How does a small protein hold on to a surface crowded with positive charge? This site on a bacterial pseudouridine synthase, an RNA-modifying enzyme, posed that problem with its many arginines, interspersed with a few acids and nonpolar side chains. The structures and binding outcomes that follow were all predicted, with no affinity measurements behind them.

Target sequence: MEKIRLQKYFTDCKIMSRRAAESEIAAGKVTVNGAVASVGDKVDPAADVVIWNGKTLKYPAGEHVYIMLHKPRGYLTSMSDDRGRKCVSELVRGVGSRVYPIGRLDLNSEGLLLMTDDGELANLLTHPRHAVGKVYNVSVRGEITEEKLALLRAPMVIDGYETQGAEVSVIETHEGGGKLRITLYEGRNREIRKMCEQANLAVSRLCRVQIGEIKLDNLALGKWRVLDRAQIAYLNRLKTK

Starting binder: YNYKAYGISPEIVEKMKNREKRIELFDEYRKKYGEKVKDFFEAFTLEDVELLDDEDIIDVLKSLIVEIQ

Predicted structure:
């Protein structure tokens, strides 16, 4: 591998900030191949042995792949299906790595689906204690009234459990319906659809447009793109919480 | 399921359990409503509809009914 600055080695290992790494190096706490290192030293991440605070560090052997997909309706959130139904794996073959979904979207739902080969992140984000806000644009038929909005915002009993409540705002209204923005911090099966049905609103389209700080923006239906550096940094911060 | 919000009869729900009858119904809607349901059938071909499980087919039917209206 190409040599990198020693402080970058520490930040790439996710151990400490650049300033903290410089401080530890200046204090003589870091050795490279058995020799006390100096600030400004460069290392070969594949060949050199870096020891800090008595621990041999291991440089990440490669970078994970993180993408977003604008999932179309009609695709299962799965890598394969023994019945031959369409799966999101078909839409991401061009990525060049075997990415798999973080969480899921219903078959009849569209929008933002994160995918990665980072198993630690995928497991973390699907665990209830690490739930992030998920934002949906929900097109509905039926009269949108303040009474119905209040029902949607409050905890509801659905299939024998009580929901956590939701943030709900009106994007637009028109004759016979409108569009709502709904934020949830849980992801039970068909939850938004069941909530709307209980409020006597018929869902015509459901699109997830945001997961935590990551927005779908203008990504075209059925397309994917690699997450940018800021989005990856956000996801990596969730790993340390 | 709250079938009332979508105007779906119990008879139609029963037809969805039979793959041949569901295909016949969806094909009938495709022919009857044409351009109005074009986007739906781009997302769900008749072959796709055949393969759906009982819960998913009801969700998909609900979407089609809303697009007809």
């Amino acid at each position: 591998m190409e040599k990198i600055r020693l402080q970058k080695y520490f930040t790439d290992c996710k151990i400490m900030s650049r300033r903290a790494a410089e401080s530890e190096i200046a204090a003589g706490k870091v050795t490279v191949n058995g020799a006390v290192a100096s600030v400004g030293d460069k290392v070969d991440p594949a060949a050199d042995v870096v020891i800090w605070n008595g621990k041999t560090l291991k440089y990440p052997a490669g970078e994970h792949v993180y993408i977003m997909l604008h999932k179309p309706r009609g695709y299962l959130t799965s890598m394969s299906d023994d019945r031959g139904r369409k799966c999101v794996s078909e839409l991401v073959r061009g990525v060049g790595s075997r990415v798999y979904p973080i969480g899921r979207l219903d078959l009849n739902s569209e929008g933002l689906l994160l995918m990665t080969d980072d198993g630690e992140l995928a497991n973390l984000l699907t665990h209830p204690r690490h739930a992030v806000g998920k934002v949906y644009n929900v097109s509905v038929r039926g009269e949108i009234t303040e009474e119905k909005l209040a029902l949607l915002r409050a905890p509801m009993v659905i299939d024998g459990y009580e929901t956590q409540g939701a943030e709900v705002s009106v994007i637009e209204t028109h004759e016979g319906g409108g569009k709502l923005r709904i934020t949830l911090y849980e992801g039970r099966n068909r939850e938004i659809r069941k909530m709307c049905e209980q409020a006597n609103l018929a869902v015509s389209r459901l699109c997830r447009v945001q997961i935590g700080e990551i927005k779908l923006d203008n990504l075209a239906l059925g397309k994917w793109r690699v997450l940018d550096r800021a989005q990856i940094a956000y996801l990596n911060r969730l790993k340390t919480k | 399921y709250n079938y009332k919000a979508y105007g779906i009869s119990p008879e139609i729900v029963e037809k969805m359990k039979n793959r041949e009858k569901r295909i016949e119904l969806f094909d009938e809607y495709r022919k009857k409503y044409g351009e109005k349901v074009k986007d739906f059938f781009e997302a769900f071909t008749l072959e796709d509809v055949e393969l759906l499980d009982d819960e998913d087919i009801i969700d998909v039917l609900k979407s089609l009914i809303v697009e007809i209206q």

Mutated residues always belong to the binder, and the partners they touch to the target. Each candidate was built from the running best and compared with it.

## Candidate 1

We began with Tyr1 to Trp and Val66 to Trp. Tyr1 had no lasting contact, while Val66, in the last helix, rested against Arg141 and Ser204. Computed binding hardly moved, so the starting design stayed. Trp1 grazed Glu197, and Trp66 added Ala202 to the valine's partners. Position 66 apparently had room for bulk.

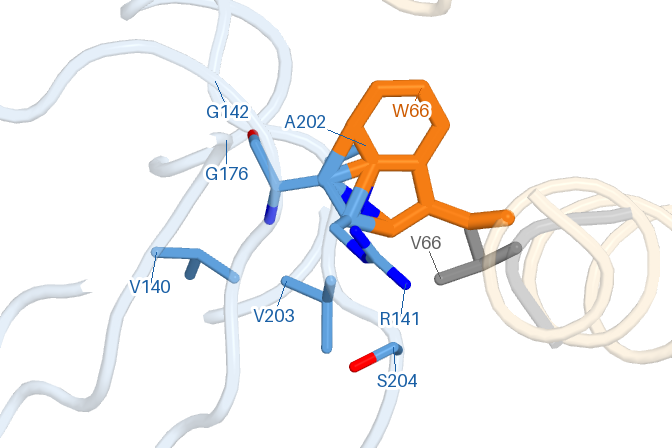
Val66 to Trp near the target's Arg141, Ala202 and Ser204, with the old side chain gray, the new one orange and target residues blue. In every panel, a dashed line is a polar contact in that particular model; the description keeps to bonds found in a majority of the models.

## Candidate 2

Next came Ala43 to Gly and Asp59 to Glu. Ala43 touched Arg73 and hydrogen-bonded through its backbone to Lys86; Asp59 formed a salt bridge with Arg190 and a backbone hydrogen bond with Asn108. The pair was predicted to be harmful and was dropped. Glycine lost Arg73, while glutamate lost the bridge and lay near the like-charged Glu197. One extra methylene may have misplaced the charge.

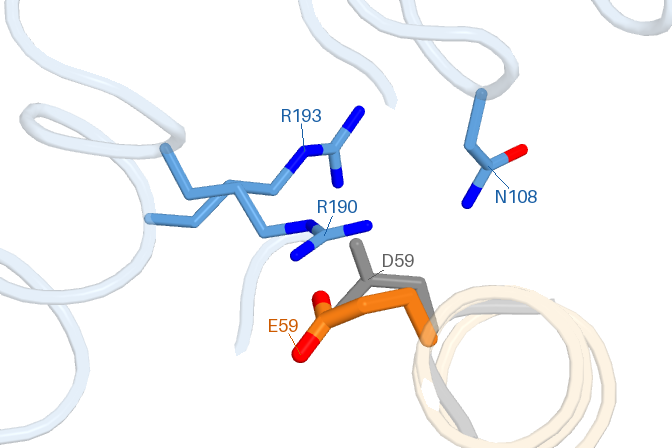
Asp59 to Glu beside the target's Asn108, Arg190 and Arg193.

## Candidate 3

Asn2 to Asp accompanied Val66 to Leu. Asn2 hydrogen-bonded to the backbone of Glu197, and Val66 still lay on Arg141 and Ser204. This candidate scored level with the running best and was not kept. Asp2 had no stable partner, but Leu66 touched Ala202 and Ser204 and made a backbone hydrogen bond to Arg141. The changes may have offset each other.

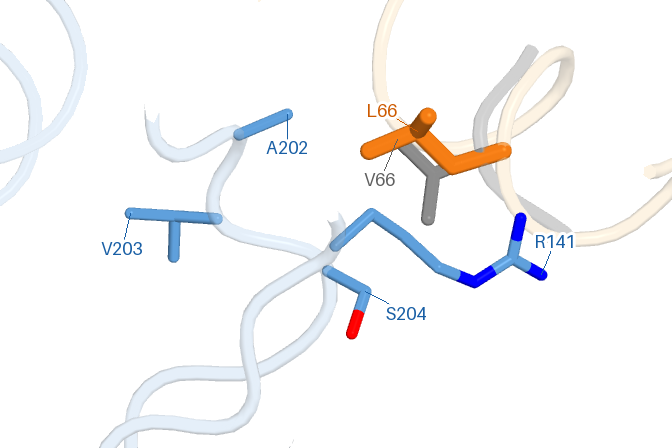
Val66 to Leu among the target's Arg141, Ala202, Val203 and Ser204.

## Candidate 4

Two loop residues changed, Ala5 to Gly and Phe44 to Gln. Ala5 only brushed Asn200 and Ala202, whereas Phe44 lay against Arg73, Gly74, Leu107 and Asn108. Computed binding went down, and neither mutation was retained. Gly5 stayed marginal, and Gln44 merely skimmed Gly74 and Leu107. A flexible amide was probably a poor substitute for the broad ring.

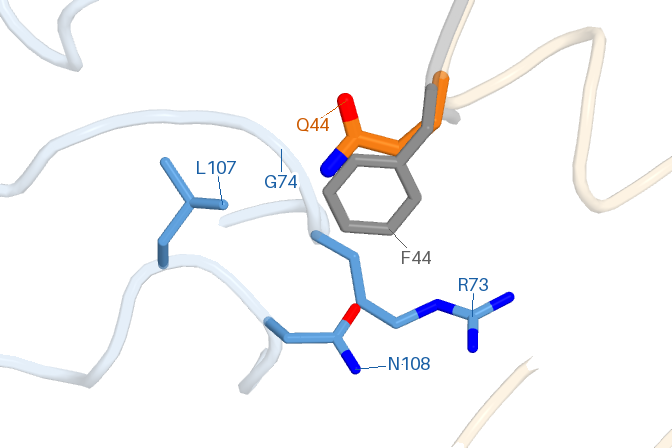
Phe44 to Gln with the target's Arg73, Gly74, Leu107 and Asn108.

## Candidate 5

Phe40 to Ile was paired with Asp53 to Asn. Both sat at the fringe, Phe40 near Arg73 and Asp53 near Arg83 and Arg85. The result was a predicted gain and a new running best. Ile40 remained peripheral and Asn53 had no regular partner, though the binder's Ala5 settled onto Asn200. These contacts did not explain the gain.

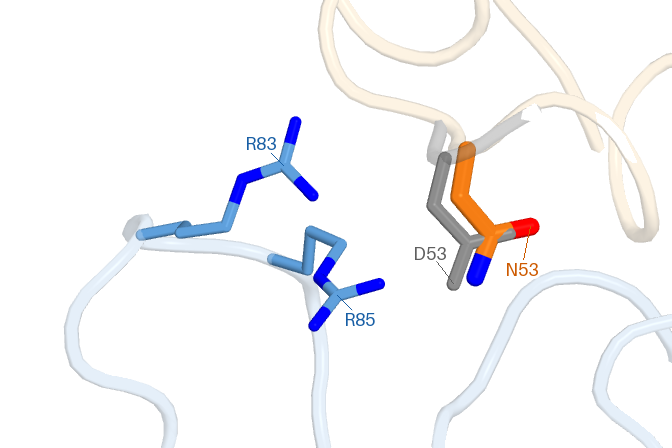
Asp53 to Asn near the target's Arg83 and Arg85.

## Candidate 6

Then came Leu52 to Phe and Val66 to Thr. Leu52, in a loop, touched Leu107, and Val66 touched Arg141 and Ser204. This candidate scored above the running best and replaced it. Phe52 spanned Leu76, Arg85 and Leu107, while Thr66 added Ala202 and a backbone hydrogen bond to Arg141. The ring plausibly covered more nonpolar surface, although neither mutation was tested alone.

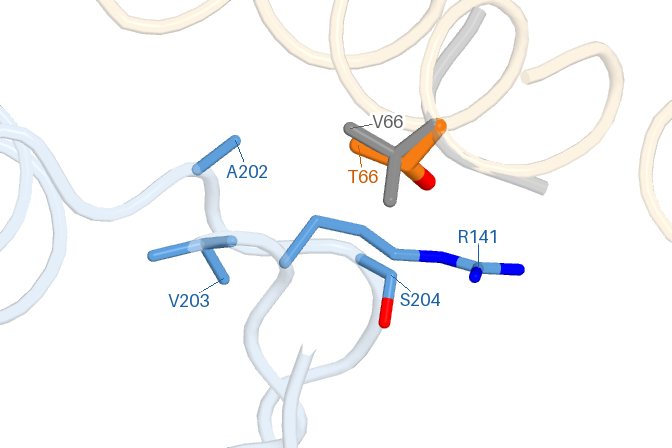
Val66 to Thr beside the target's Arg141, Ala202, Val203 and Ser204.

## Candidate 7

Here the mutations were Asp48 to Asn and Glu55 to Asp. These helical residues formed salt bridges with Lys86 and Arg190, respectively. A large predicted loss ruled the pair out. No reliable binding arrangement emerged, but neutralizing one acid and shortening the other could have weakened both bridges.

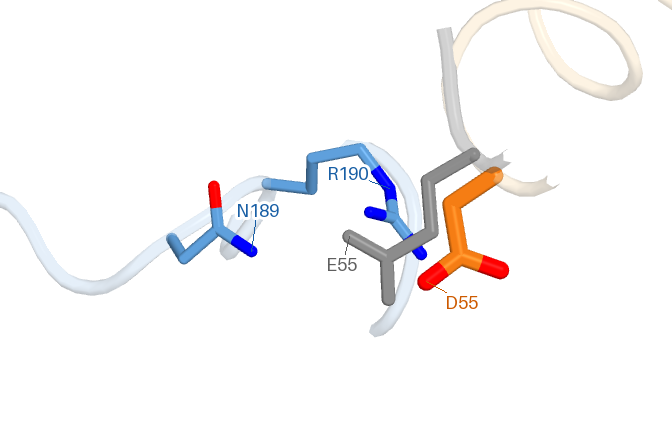
Glu55 to Asp near the target's Asn189 and Arg190.

## Candidate 8

Phe44 to Lys came with Asp59 to Tyr. Phe44 covered the patch from Arg73 to Asn108, and Asp59 bridged to Arg190 despite lying near Asp106. Computed binding fell steeply, and the running best stood. The binder's placement was uncertain. Presumably a lysine near Arg73, a lost acid at Arg190, or both, suited this positive surface badly.

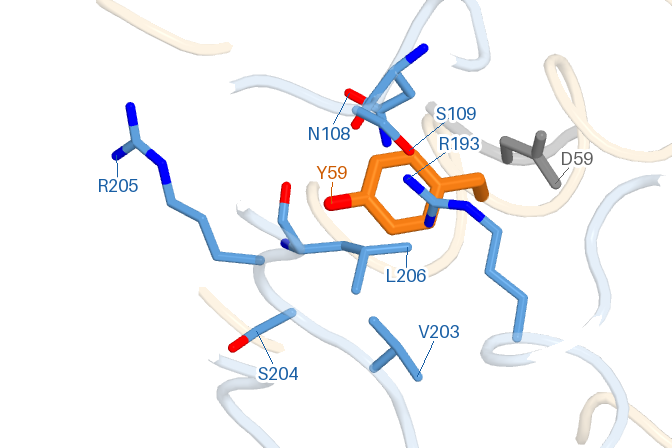
Asp59 to Tyr, laid onto the earlier design's pose, near the target's Asn108, Arg193, Ser204 and Arg205.

## Candidate 9

Tyr6 to Phe was combined with Ile40 to Phe. Tyr6 leaned on Glu197 and Ala202 and hydrogen-bonded to the backbone of Val203; Ile40 scarcely reached Arg73. The pair was expected to reduce affinity and was set aside. Phe6 kept the packing but lacked the hydrogen bond, suggesting a role for the hydroxyl. However, Phe40, still marginal, also undid half of candidate 5.

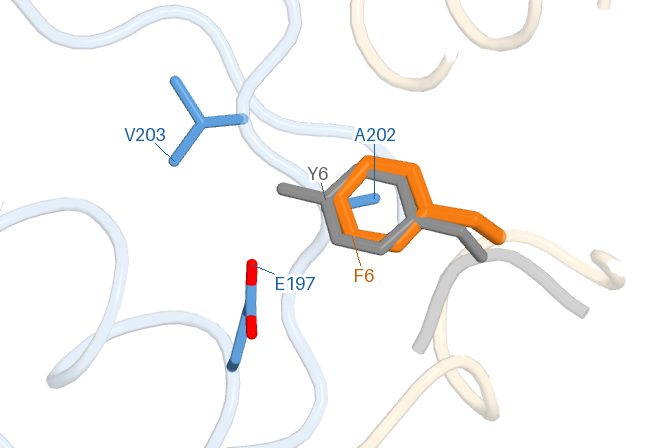
Tyr6 to Phe against the target's Glu197, Ala202 and Val203.

## Candidate 10

This candidate carried Phe52 to Asn and Asp56 to Glu. Phe52 covered Leu76, Arg85 and Leu107, while Asp56 touched Leu107 and bridged to Arg190. It scored far below the running best. Asn52 only grazed Arg83, and Glu56 kept Leu107 but lost the bridge. New salt bridges elsewhere apparently could not compensate.

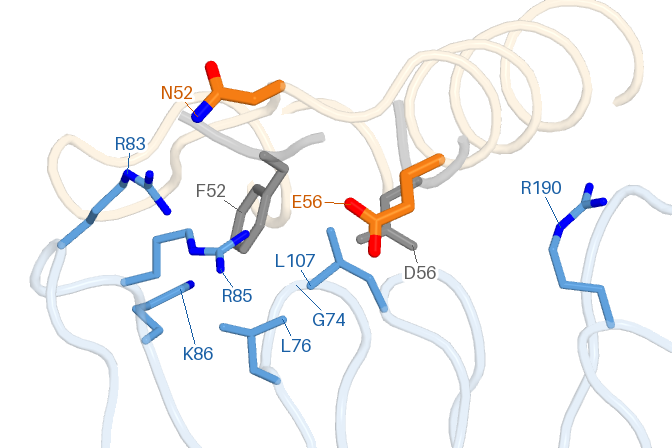
Phe52 to Asn and Asp56 to Glu among the target's Leu76, Arg83, Arg85, Leu107 and Arg190.

## Candidate 11

Ala5 to Leu arrived with Lys62 to Tyr. Ala5 nestled against Asn200, Leu201 and Ala202, and Lys62 formed a salt bridge with Glu197. The outcome was a predicted loss, leaving the running best unchanged. Leu5 traded Leu201 for Glu197, which Tyr62 hardly reached. This acidic spot likely preferred a positive partner.

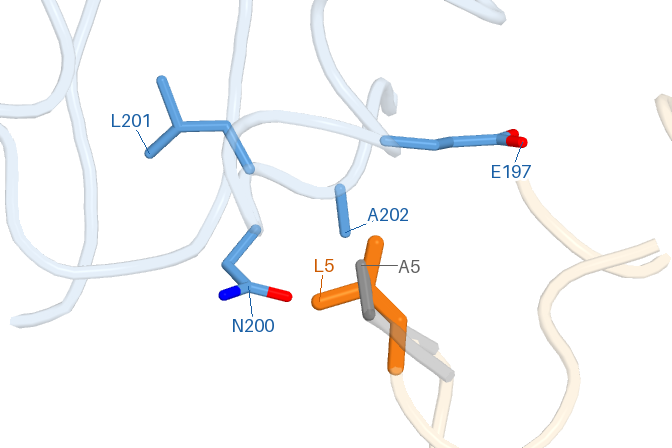
Ala5 to Leu beside the target's Glu197, Asn200, Leu201 and Ala202.

## Candidate 12

Ile40 to Glu was tested with Glu55 to Tyr. Ile40 sat just within reach of Arg73, while Glu55 lay along Arg190 in a salt bridge. Together they were predicted to be very harmful and were discarded. Glu40 did bridge to Arg73, but Tyr55 found no lasting partner. The new charge pair seemed unable to replace the old one.

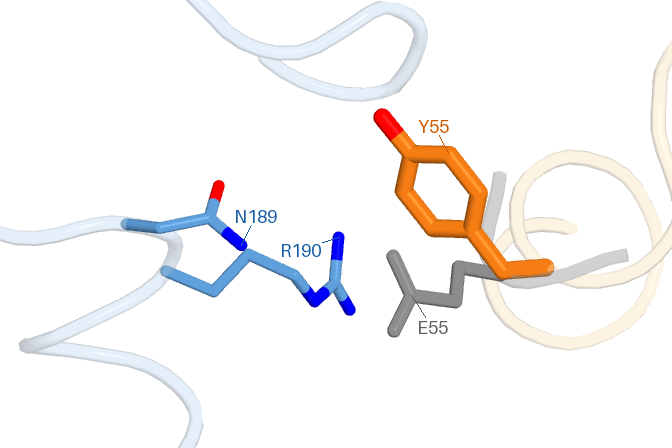
Glu55 to Tyr near the target's Asn189 and Arg190.

## Candidate 13

Tyr6 to Phe returned, now with Asp39 to Phe. Tyr6 held Glu197, Ala202 and the Val203 backbone; Asp39 lightly touched Arg73 and Arg205. Computed binding dropped sharply, so neither was kept. Phe39 lay against both arginines, while Phe6 touched Leu201 and Ala202 without its hydrogen bond. The missing hydroxyl or the missing charge could have been responsible.

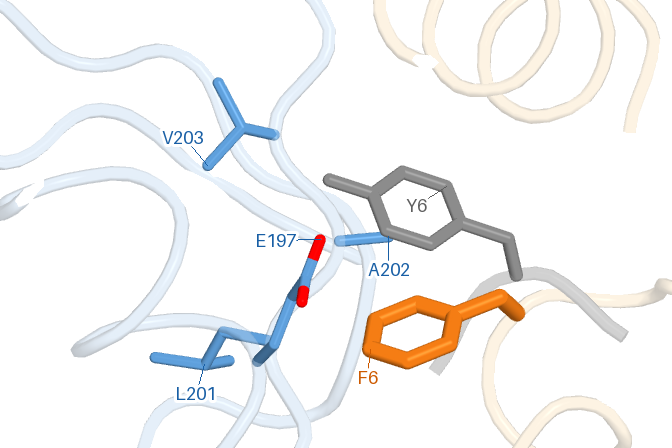
Tyr6 to Phe with the target's Glu197, Leu201, Ala202 and Val203.

## Candidate 14

Phe52 to Tyr went with Glu55 to Trp. Phe52 rested on Leu76, Arg85 and Leu107, and Glu55 paired with Arg190. The candidate was expected to reduce affinity greatly and was rejected. No dependable pose was found. Tryptophan could not supply the salt bridge, and tyrosine's hydroxyl may have fitted poorly among the leucines.

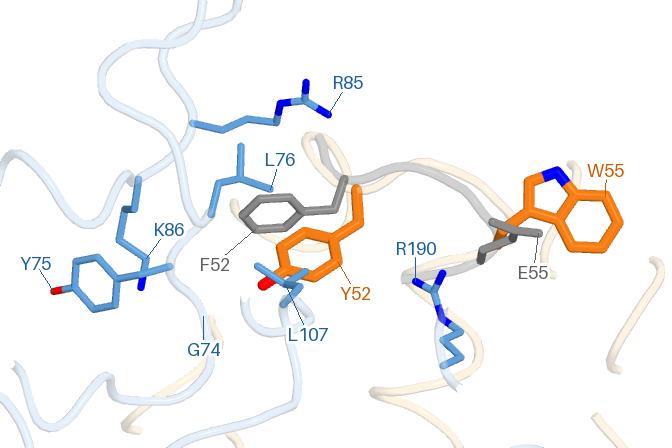
Phe52 to Tyr and Glu55 to Trp, laid onto the earlier design's pose, near the target's Leu76, Arg85, Leu107 and Arg190.

## Candidate 15

Val13 to Ile and Glu35 to Lys fell in the first two helices, where neither residue had a persistent target contact. Computed binding went up, and this became the running best. The new side chains also stayed off the interface, although the binder's Asp39 gained a salt bridge with Arg205. Any effect was probably indirect.

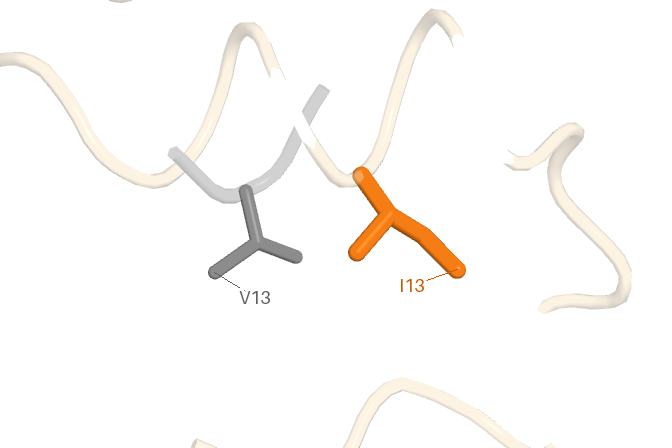
Val13 to Ile, with the old binder laid onto the new pose and no target residue close enough to draw.

## Candidate 16

Asp48 to Ala was joined by Phe52 to His. Asp48 bridged to Lys86, and Phe52 now touched only Leu107. The predicted loss was large, and both were dropped. Ala48 merely brushed Gly84, Arg85 and Lys86, while His52 left Leu107 to hydrogen-bond with Arg83. That bond seemed insufficient to replace a charge pair and a hydrophobic contact.

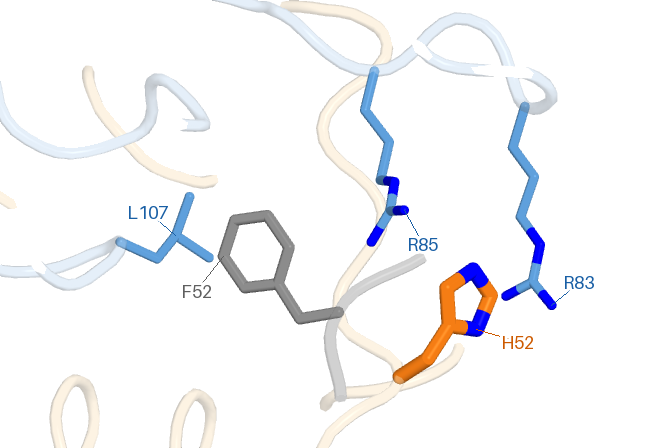
Phe52 to His among the target's Arg83, Arg85 and Leu107.

## What the predictions favored

Candidate 15 was the overall best, scoring far above the start with a confidently modelled interface. It carried Val13 to Ile, Glu35 to Lys, Phe40 to Ile, Leu52 to Phe, Asp53 to Asn and Val66 to Thr.

Final binder: YNYKAYGISPEIIEKMKNREKRIELFDEYRKKYGKKVKDIFEAFTLEDVELFNDEDIIDVLKSLITEIQ

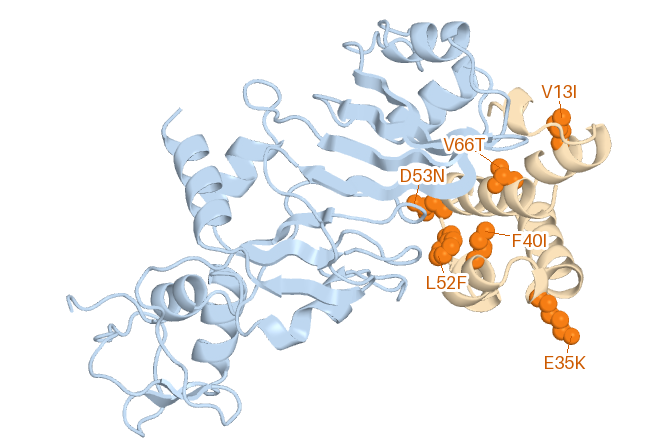
The final complex, with the target pale blue, the binder pale orange and side chains that differ from the start as orange spheres.

Because mutations came in pairs, individual roles remained inferences. The predictions favored well-placed charges on the binder: Glu55, Asp56 and Asp59 around the target's Arg190, Asp48 at Lys86, Asp39 at Arg205, and Lys62 opposite Glu197. They also favored the binder's Phe44 against Arg73 and Gly74, Phe52 on Leu107, a small Ala5 beside Asn200, and Tyr6 bonding to the Val203 backbone. Binder position 66 tolerated varied side chains, with threonine retained.

The changes to avoid were those that accompanied predicted losses: removing or resizing the bridging acids, replacing Lys62, putting polar groups at positions 44 or 52, and stripping the hydroxyl from Tyr6.